Designing a minibinder against an anti-sigma factor antagonist

The target is an anti-sigma factor antagonist from Geodermatophilaceae, possibly a single domain of the protein.

Target sequence: MTASSLDCVQAEPVFTGVVPTPSALVTLAVAGSASHPQLTVTGEVDCSSAPEVRAVLDQLVDAAPTEVVVDLTCVTFLDSAGLSSLAAAHRRALAAGGRLRVLAATRAVIRPLQITGLWDLLDGQQVDTLAC

Starting minibinder: SARVAYYKLFTEIMLDNGAKNGFDLREVVQDLYDFIDASTVKTDEDRKILKAYILEYYRELIKRIRANN

Backbone model:
């Protein structure tokens, strides 16, 4: 029974896929499991594209994940709409018993997060960009 | 344009939070300049407008800080 239970947990579905976006400014990809999803964002997050990012984050948070990793390592621009979308999704994740965490690689992303206080709030991790 | 207006708001947020959180505002201005140069703002004229706004907002923010001290 115990070994079967661990095997069942390890059999949790893992998804990888690109989420269609009307805006050409971003590409969104979801990977991982329902309990530990990762959203990879590529391109520019501004007032025109942030709603698309927020909608995907809301969908992931609706499954009550333990942790959502938001991978911003290929993001070249992050404005106040992007910052607001991250903060709001994090608050919803906390209310559901989980959290968001962010990965970033560039000053264009890290500095706005640091200056607004979101870097620490979202447990930001700086990583190298290898495949944009 | 709406995109220029949005980047002006972003400038205000960055400088206001920079001041509130104790950042060197001259460095924040440089960050904003670098940000504009890296952005998809399409024309040199819009970049000039945004850079001028950054400097103007910084100067007004410094005046407000001095007036409140």
């Amino acid at each position: 029974m115990t070994a079967s239970s661990l095997d069942c947990v390890q059999a949790e579905p893992v998804f990888t896929g690109v989420v269609p976006t009307p805006s050409a400014l971003v590409t969104l990809a979801v990977a991982g499991s329902a309990s530990h999803p990762q959203l990879t964002v590529t391109g520019e997050v501004d007032c025109s594209s942030a709603p698309e990012v927020r909608a995907v984050l809301d969908q992931l948070v609706d499954a009550a994940p333990t942790e959502v990793v938001v991978d911003l390592t290929c993001v070249t621009f992050l404005d106040s709409a992007g910052l607001s979308s991250l903060a709001a999704a994090h608050r919803r994740a906390l209310a559901a018993g989980g959290r968001l965490r962010v990965l970033a690689a560039t000053r264009a992303v890290i500095r706005p997060l640091q200056i607004t206080g979101l870097w620490d709030l979202l447990d930001g991790q700086q990583v190298d960009t290898l495949a944009c | 344009s709406a995109r220029v207006a949005y980047y002006k708001l972003f400038t205000e947020i960055m400088l206001d939070n920079g001041a509130k959180n104790g950042f060197d505002l001259r460095e924040v201005v440089q960050d904003l300049y670098d940000f504009i140069d890296a952005s998809t703002v399409k024309t040199d004229e819009d970049r000039k407008i945004l850079k001028a706004y950054i400097l103007e907002y910084y100067r007004e923010l410094i005046k407000r800080i001095r007036a409140n001290n």

Every structure and binding outcome here is a computer prediction, and none has been measured.

1. What does the substitution R3H, in the binder's first helix, do to the starting design? Prediction: binding is greatly improved, and this variant becomes the working design. Arg3 forms a salt bridge with the target's Asp46, whereas His3 gives that up and rests against the target's Cys47. A compact ring may suit this loop better than a long, flexible cation, though the contacts alone hardly explain so large a gain.

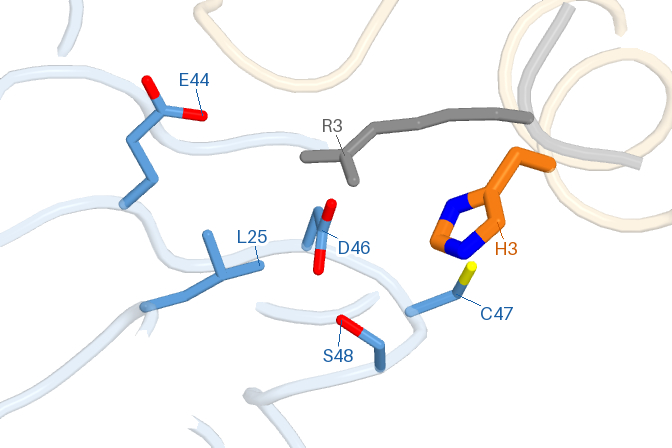
R3H near the target's Asp46 and Cys47, with the old side chain in gray, the new one in orange and target residues in blue. Only one of the repeated predictions is pictured each time, with dashes for its possible hydrogen bonds; the text counts only contacts that most of the models share.

2. Further along that helix, how does F10H fare? Prediction: it ranks much higher and joins the working design. Phe10 lies against the target's Asp79, Ser80 and Pro112. His10 keeps the Asp79 contact and hydrogen-bonds to both the backbone and side chain of Ser80, so a polar ring probably satisfies groups that phenylalanine can only cover. Elsewhere, the binder's Met14 reaches the target's Thr116, its Glu27 pairs with Arg111, and its Phe35 trades Ala108 and Pro112 for Asp79.

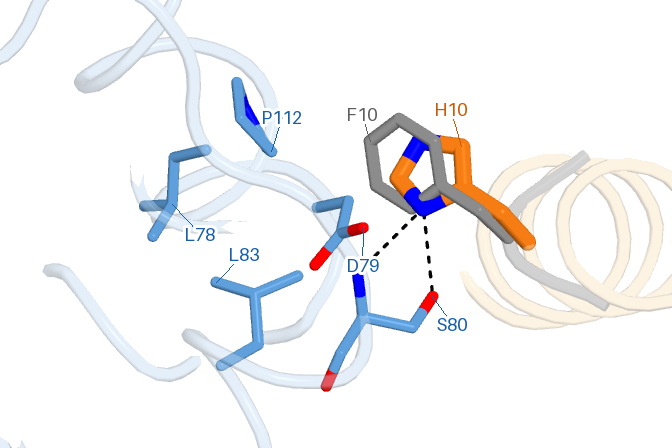
F10H beside the target's Asp79, Ser80 and Pro112.

3. What follows from N17Q, which lengthens an amide in the first helix? Prediction: binding is essentially unchanged, and the working design keeps Asn17. Either side chain lies against the target's Ile115 and Thr116, so the extra methylene appears to add little, even though the binder's His10 picks up some packing against the target's Ser80.

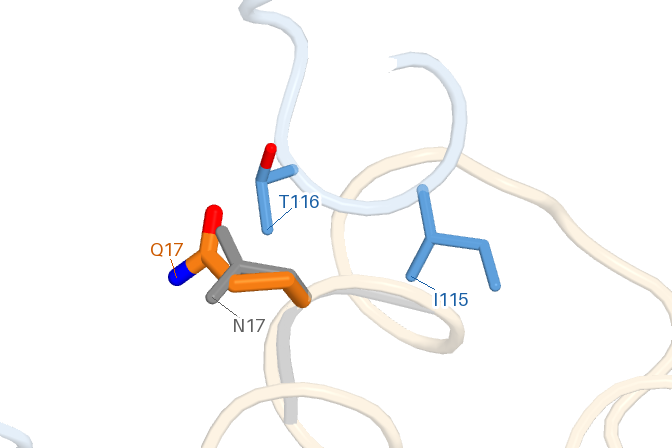
N17Q by the target's Ile115 and Thr116, with the old binder laid onto the new pose.

4. How does the loop after the binder's first helix respond to F23W? Prediction: affinity is far lower, so Phe23 stays. Phenylalanine nestles against the target's Arg111, Gln114 and Ile115, while the tryptophan variant cannot be placed reliably on the target. The larger indole may not fit there, but without a dependable structure that remains a guess.

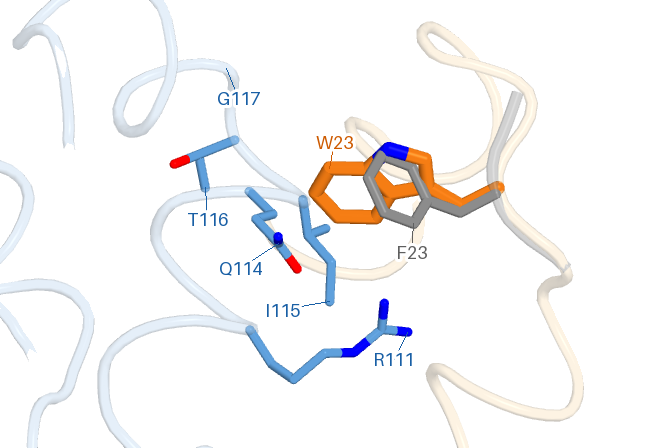
F23W near the target's Arg111, Gln114 and Ile115, with the variant laid onto the earlier design's pose.

5. What is the effect of A38M, at the end of the binder's second helix? Prediction: the variant ranks lower and is set aside. Ala38 only grazes the target's Phe77, whereas Met38 packs against both Phe77 and Ala108. The added contact does not account for the decline, although confining a flexible side chain may cost more than it returns.

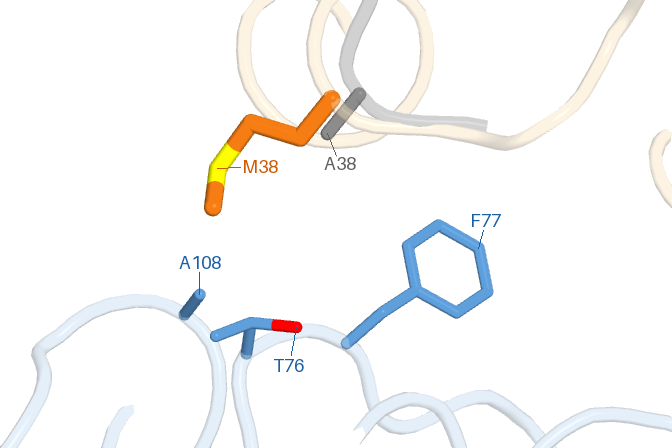
A38M next to the target's Phe77 and Ala108.

6. In the same helix, what happens when F35R replaces a ring with a positive charge? Prediction: binding is sharply reduced, and Phe35 is retained. Like phenylalanine, Arg35 touches the target's Phe77 and Asp79, and it adds a hydrogen bond to the Leu78 backbone. However, the binder's Tyr6 loses its hydrogen bond to the target's Ala81 backbone, its Val28 leaves Ile115, and its Asp31 stops packing on Arg111. A change of shape here seems to unsettle the wider interface.

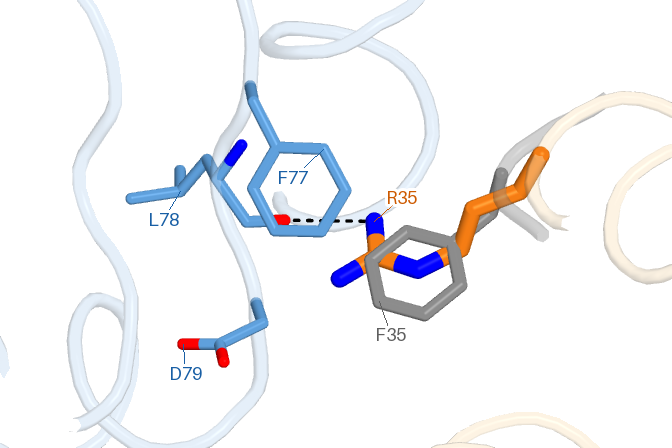
F35R against the target's Phe77, Leu78 and Asp79.

7. Back in the first helix, where does G18I rank? Prediction: far below the working design, which keeps its glycine. The binder's Gly18 just brushes the target's Ile115, and with isoleucine no trustworthy complex emerges. A branched side chain may crowd either the target or the binder's own fold, so a light contact need not mean spare room.

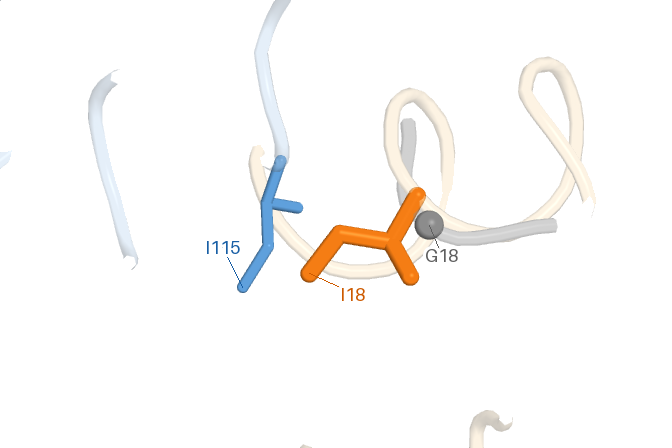
G18I near the target's Ile115, with the variant laid onto the earlier design's pose.

8. What does T40K do in the loop following the binder's second helix? Prediction: it is helpful, and Lys40 enters the working design. Thr40 scarcely reaches the target's Glu44 and Asp46. Lysine forms a salt bridge with Glu44 and packs against the target's Leu25, plausibly because it combines a long hydrocarbon stem with a charged tip.

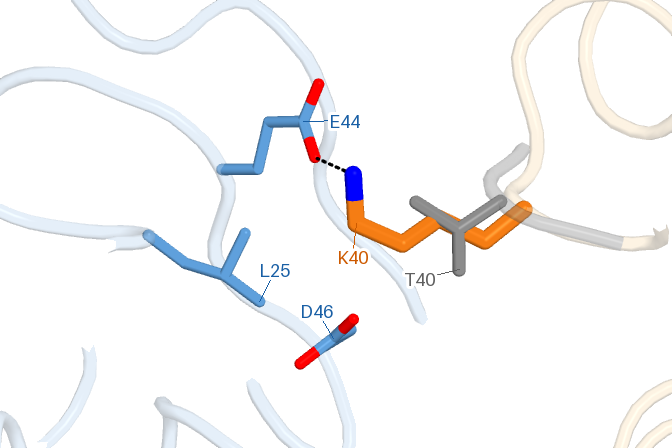
T40K among the target's Leu25, Glu44 and Asp46.

9. What comes of F35W, a larger aromatic ring in the second helix? Prediction: affinity is much lower, and the substitution is dropped. Trp35 preserves phenylalanine's contacts with the target's Phe77 and Asp79 and hydrogen-bonds to the Leu78 backbone, while the binder's Met14 gains the target's Ile115. Yet the binder's Tyr6 loses a hydrogen bond to the target's Asp79, and its Ala38 parts from Phe77. As with arginine, the new bond seems to come at other contacts' expense.

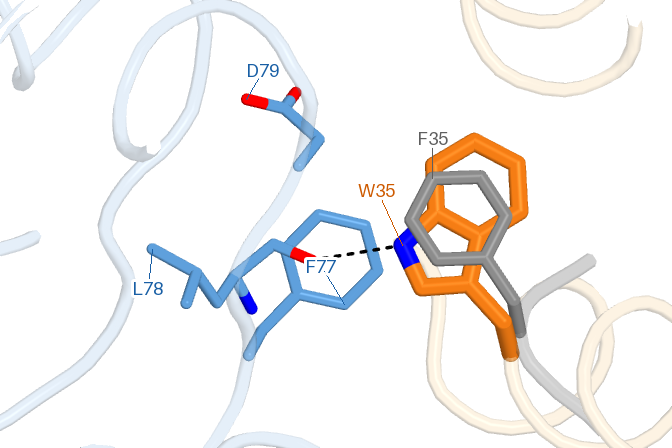
F35W alongside the target's Phe77, Leu78 and Asp79.

10. How does removing a first-helix side chain with N17G affect the design? Prediction: it is very harmful, so Asn17 remains. Asparagine covers the target's Ile115 and Thr116, and the glycine variant has no convincing binding mode. Since glutamine is tolerated, the position probably needs a side chain to supply that packing, and glycine may also loosen the helix.

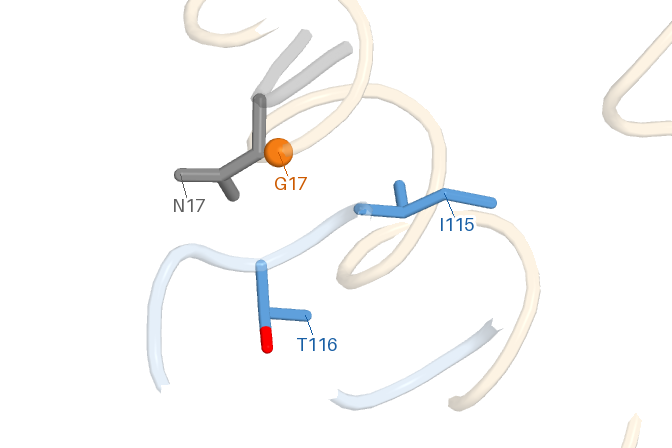
N17G by the target's Ile115 and Thr116, with the variant laid onto the earlier design's pose.

11. What happens when K40L makes this binder loop position hydrophobic? Prediction: binding is reduced, and the working design keeps Lys40. Leucine still touches the target's Leu25 but cannot form lysine's salt bridge with Glu44. Together with the threonine comparison, this suggests that the charge pair supplies much of the benefit.

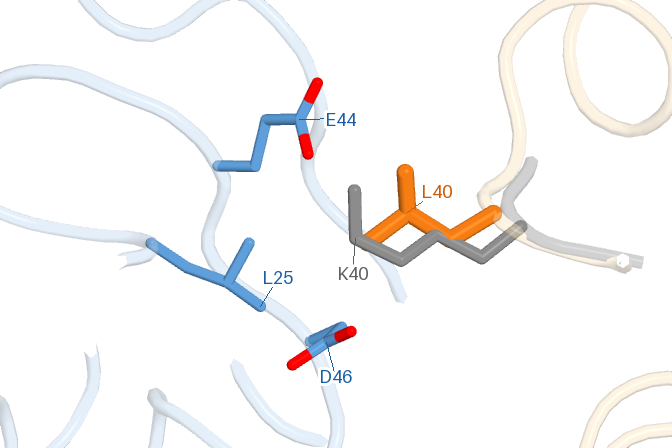
K40L near the target's Leu25, Glu44 and Asp46.

12. How does F35M, with a flexible hydrophobic side chain in the second helix, compare? Prediction: it ranks much lower and is not kept. Met35 meets the target's Phe77 and Asp79 just as Phe35 does, and the binder's Tyr6 gains packing on Ala81. But the binder's Asp31 no longer packs on the target's Arg111, nor its Ala38 on Phe77. Arginine, tryptophan and methionine all disturb other contacts, which suggests that phenylalanine's particular shape seats the binder.

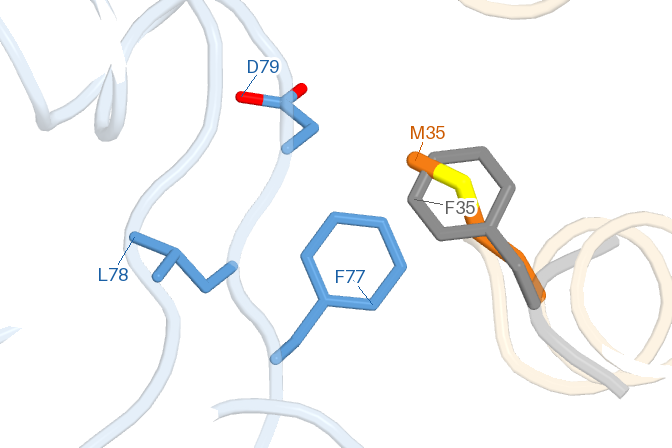
F35M beside the target's Phe77, Leu78 and Asp79.

13. What results from E27Q, which neutralizes an acid in the binder's second helix? Prediction: binding is greatly reduced, and Glu27 stays. Glutamate forms a salt bridge with the target's Arg111, while the glutamine variant's placement is uncertain. The side chains are nearly the same size, so the negative charge is probably what matters.

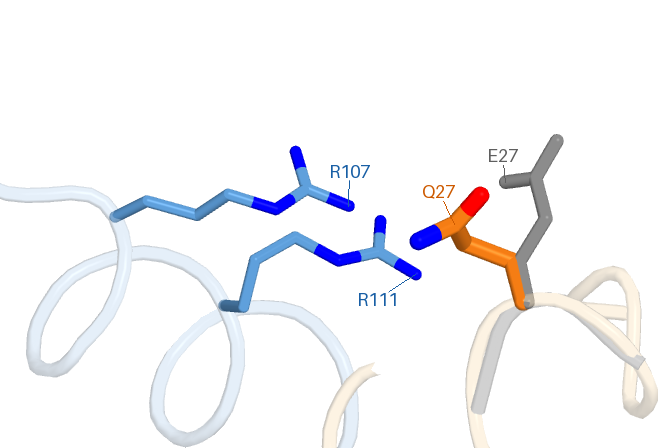
E27Q near the target's Arg107 and Arg111, with the variant laid onto the earlier design's pose.

14. What does H10R bring to the first helix? Prediction: affinity falls steeply, and His10 is retained. Histidine packs on the target's Asp79 and hydrogen-bonds with Ser80, but arginine yields no reliable bound structure, despite the nearby acid. With phenylalanine also ranking far below histidine, the site seems to favor compactness and hydrogen bonding together.

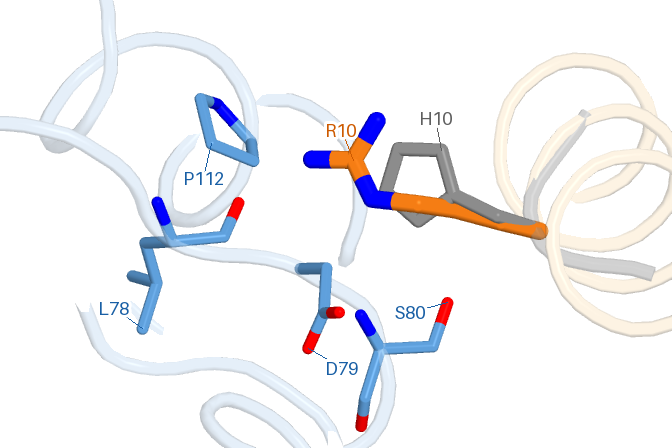
H10R by the target's Asp79 and Ser80, with the variant laid onto the earlier design's pose.

15. How does V28L, one carbon larger, fare in the second helix? Prediction: it is strongly harmful, so Val28 remains. Both residues contact the target's Ile115, but with leucine the binder's Asp31 loses its packing against the target's Arg111. The extra bulk may nudge the helix away, although that modest change only partly explains the drop.

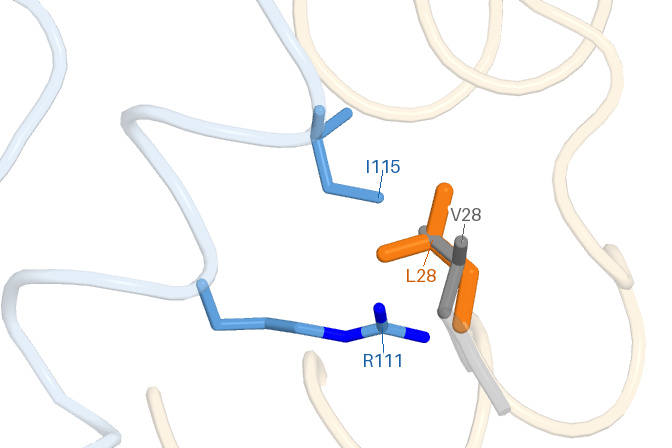
V28L next to the target's Arg111 and Ile115.

16. At the start of the binder's first helix, what is the effect of A2P? Prediction: it is harmless but brings no clear gain, and Ala2 stays. Neither residue makes lasting contact with the target, and proline is generally tolerated at the beginning of a helix.

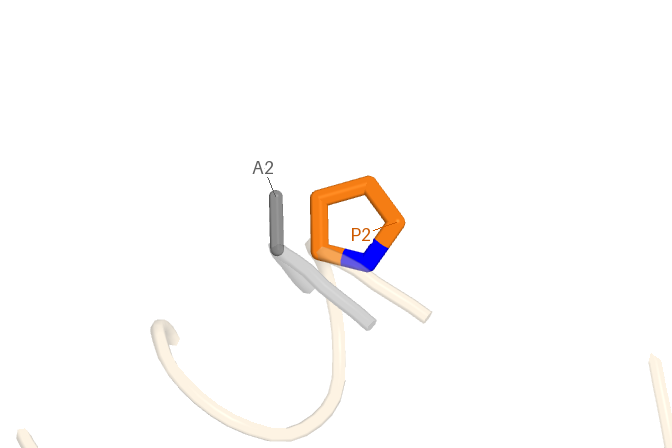
A2P, with no target residue close enough to be drawn.

The best design carries R3H, F10H and T40K. It ranks far above the starting design, and its interface is predicted with confidence.

Final minibinder: SAHVAYYKLHTEIMLDNGAKNGFDLREVVQDLYDFIDASKVKTDEDRKILKAYILEYYRELIKRIRANN

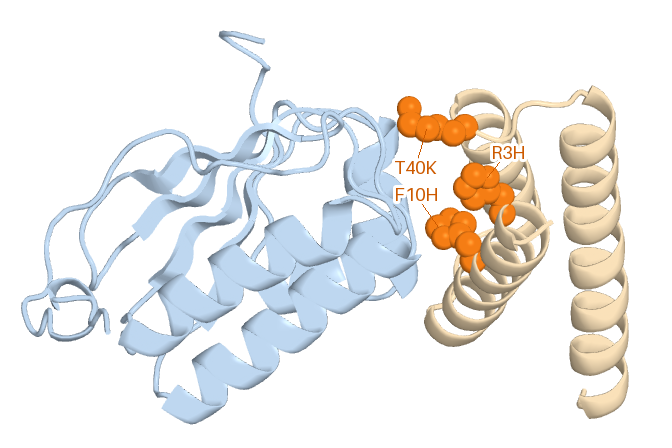
The whole final complex, with the target in pale blue, the binder in pale orange and the side chains that differ from the start as orange spheres.

What does this target want from a binder? Along its loops, the predictions favor a compact polar ring at binder position 10, where histidine bonds to the target's Ser80, and phenylalanine at 35 against the target's Phe77 and Asp79. They also favor a positive charge at 40, where lysine pairs with the target's Glu44. The binder's Tyr6, never varied, adds hydrogen bonds to the target's Asp79 and Ala81 backbone. Histidine is preferred to arginine at 3, although it has no steady contact in the final complex.

Around the target's Ile115, the predictions favor a close fit: asparagine or glutamine at binder position 17, glycine at 18, phenylalanine at 23 and valine at 28. The target's Arg111 calls for a negative charge at binder position 27. The binder's Asp31 pairs with the target's Arg107 and Arg111, its Met14 packs on Pro112 and Thr116, and its Asn21 bonds to the Ile115 backbone, but alternatives to these are untested.

The predictions argue against added bulk at binder positions 18, 23, 28 and 38, against removing the side chain at 17 or the charges at 27 and 40, and against arginine at 10. At 35, they disfavor arginine, tryptophan and methionine alike, even where the replacement offers a new hydrogen bond.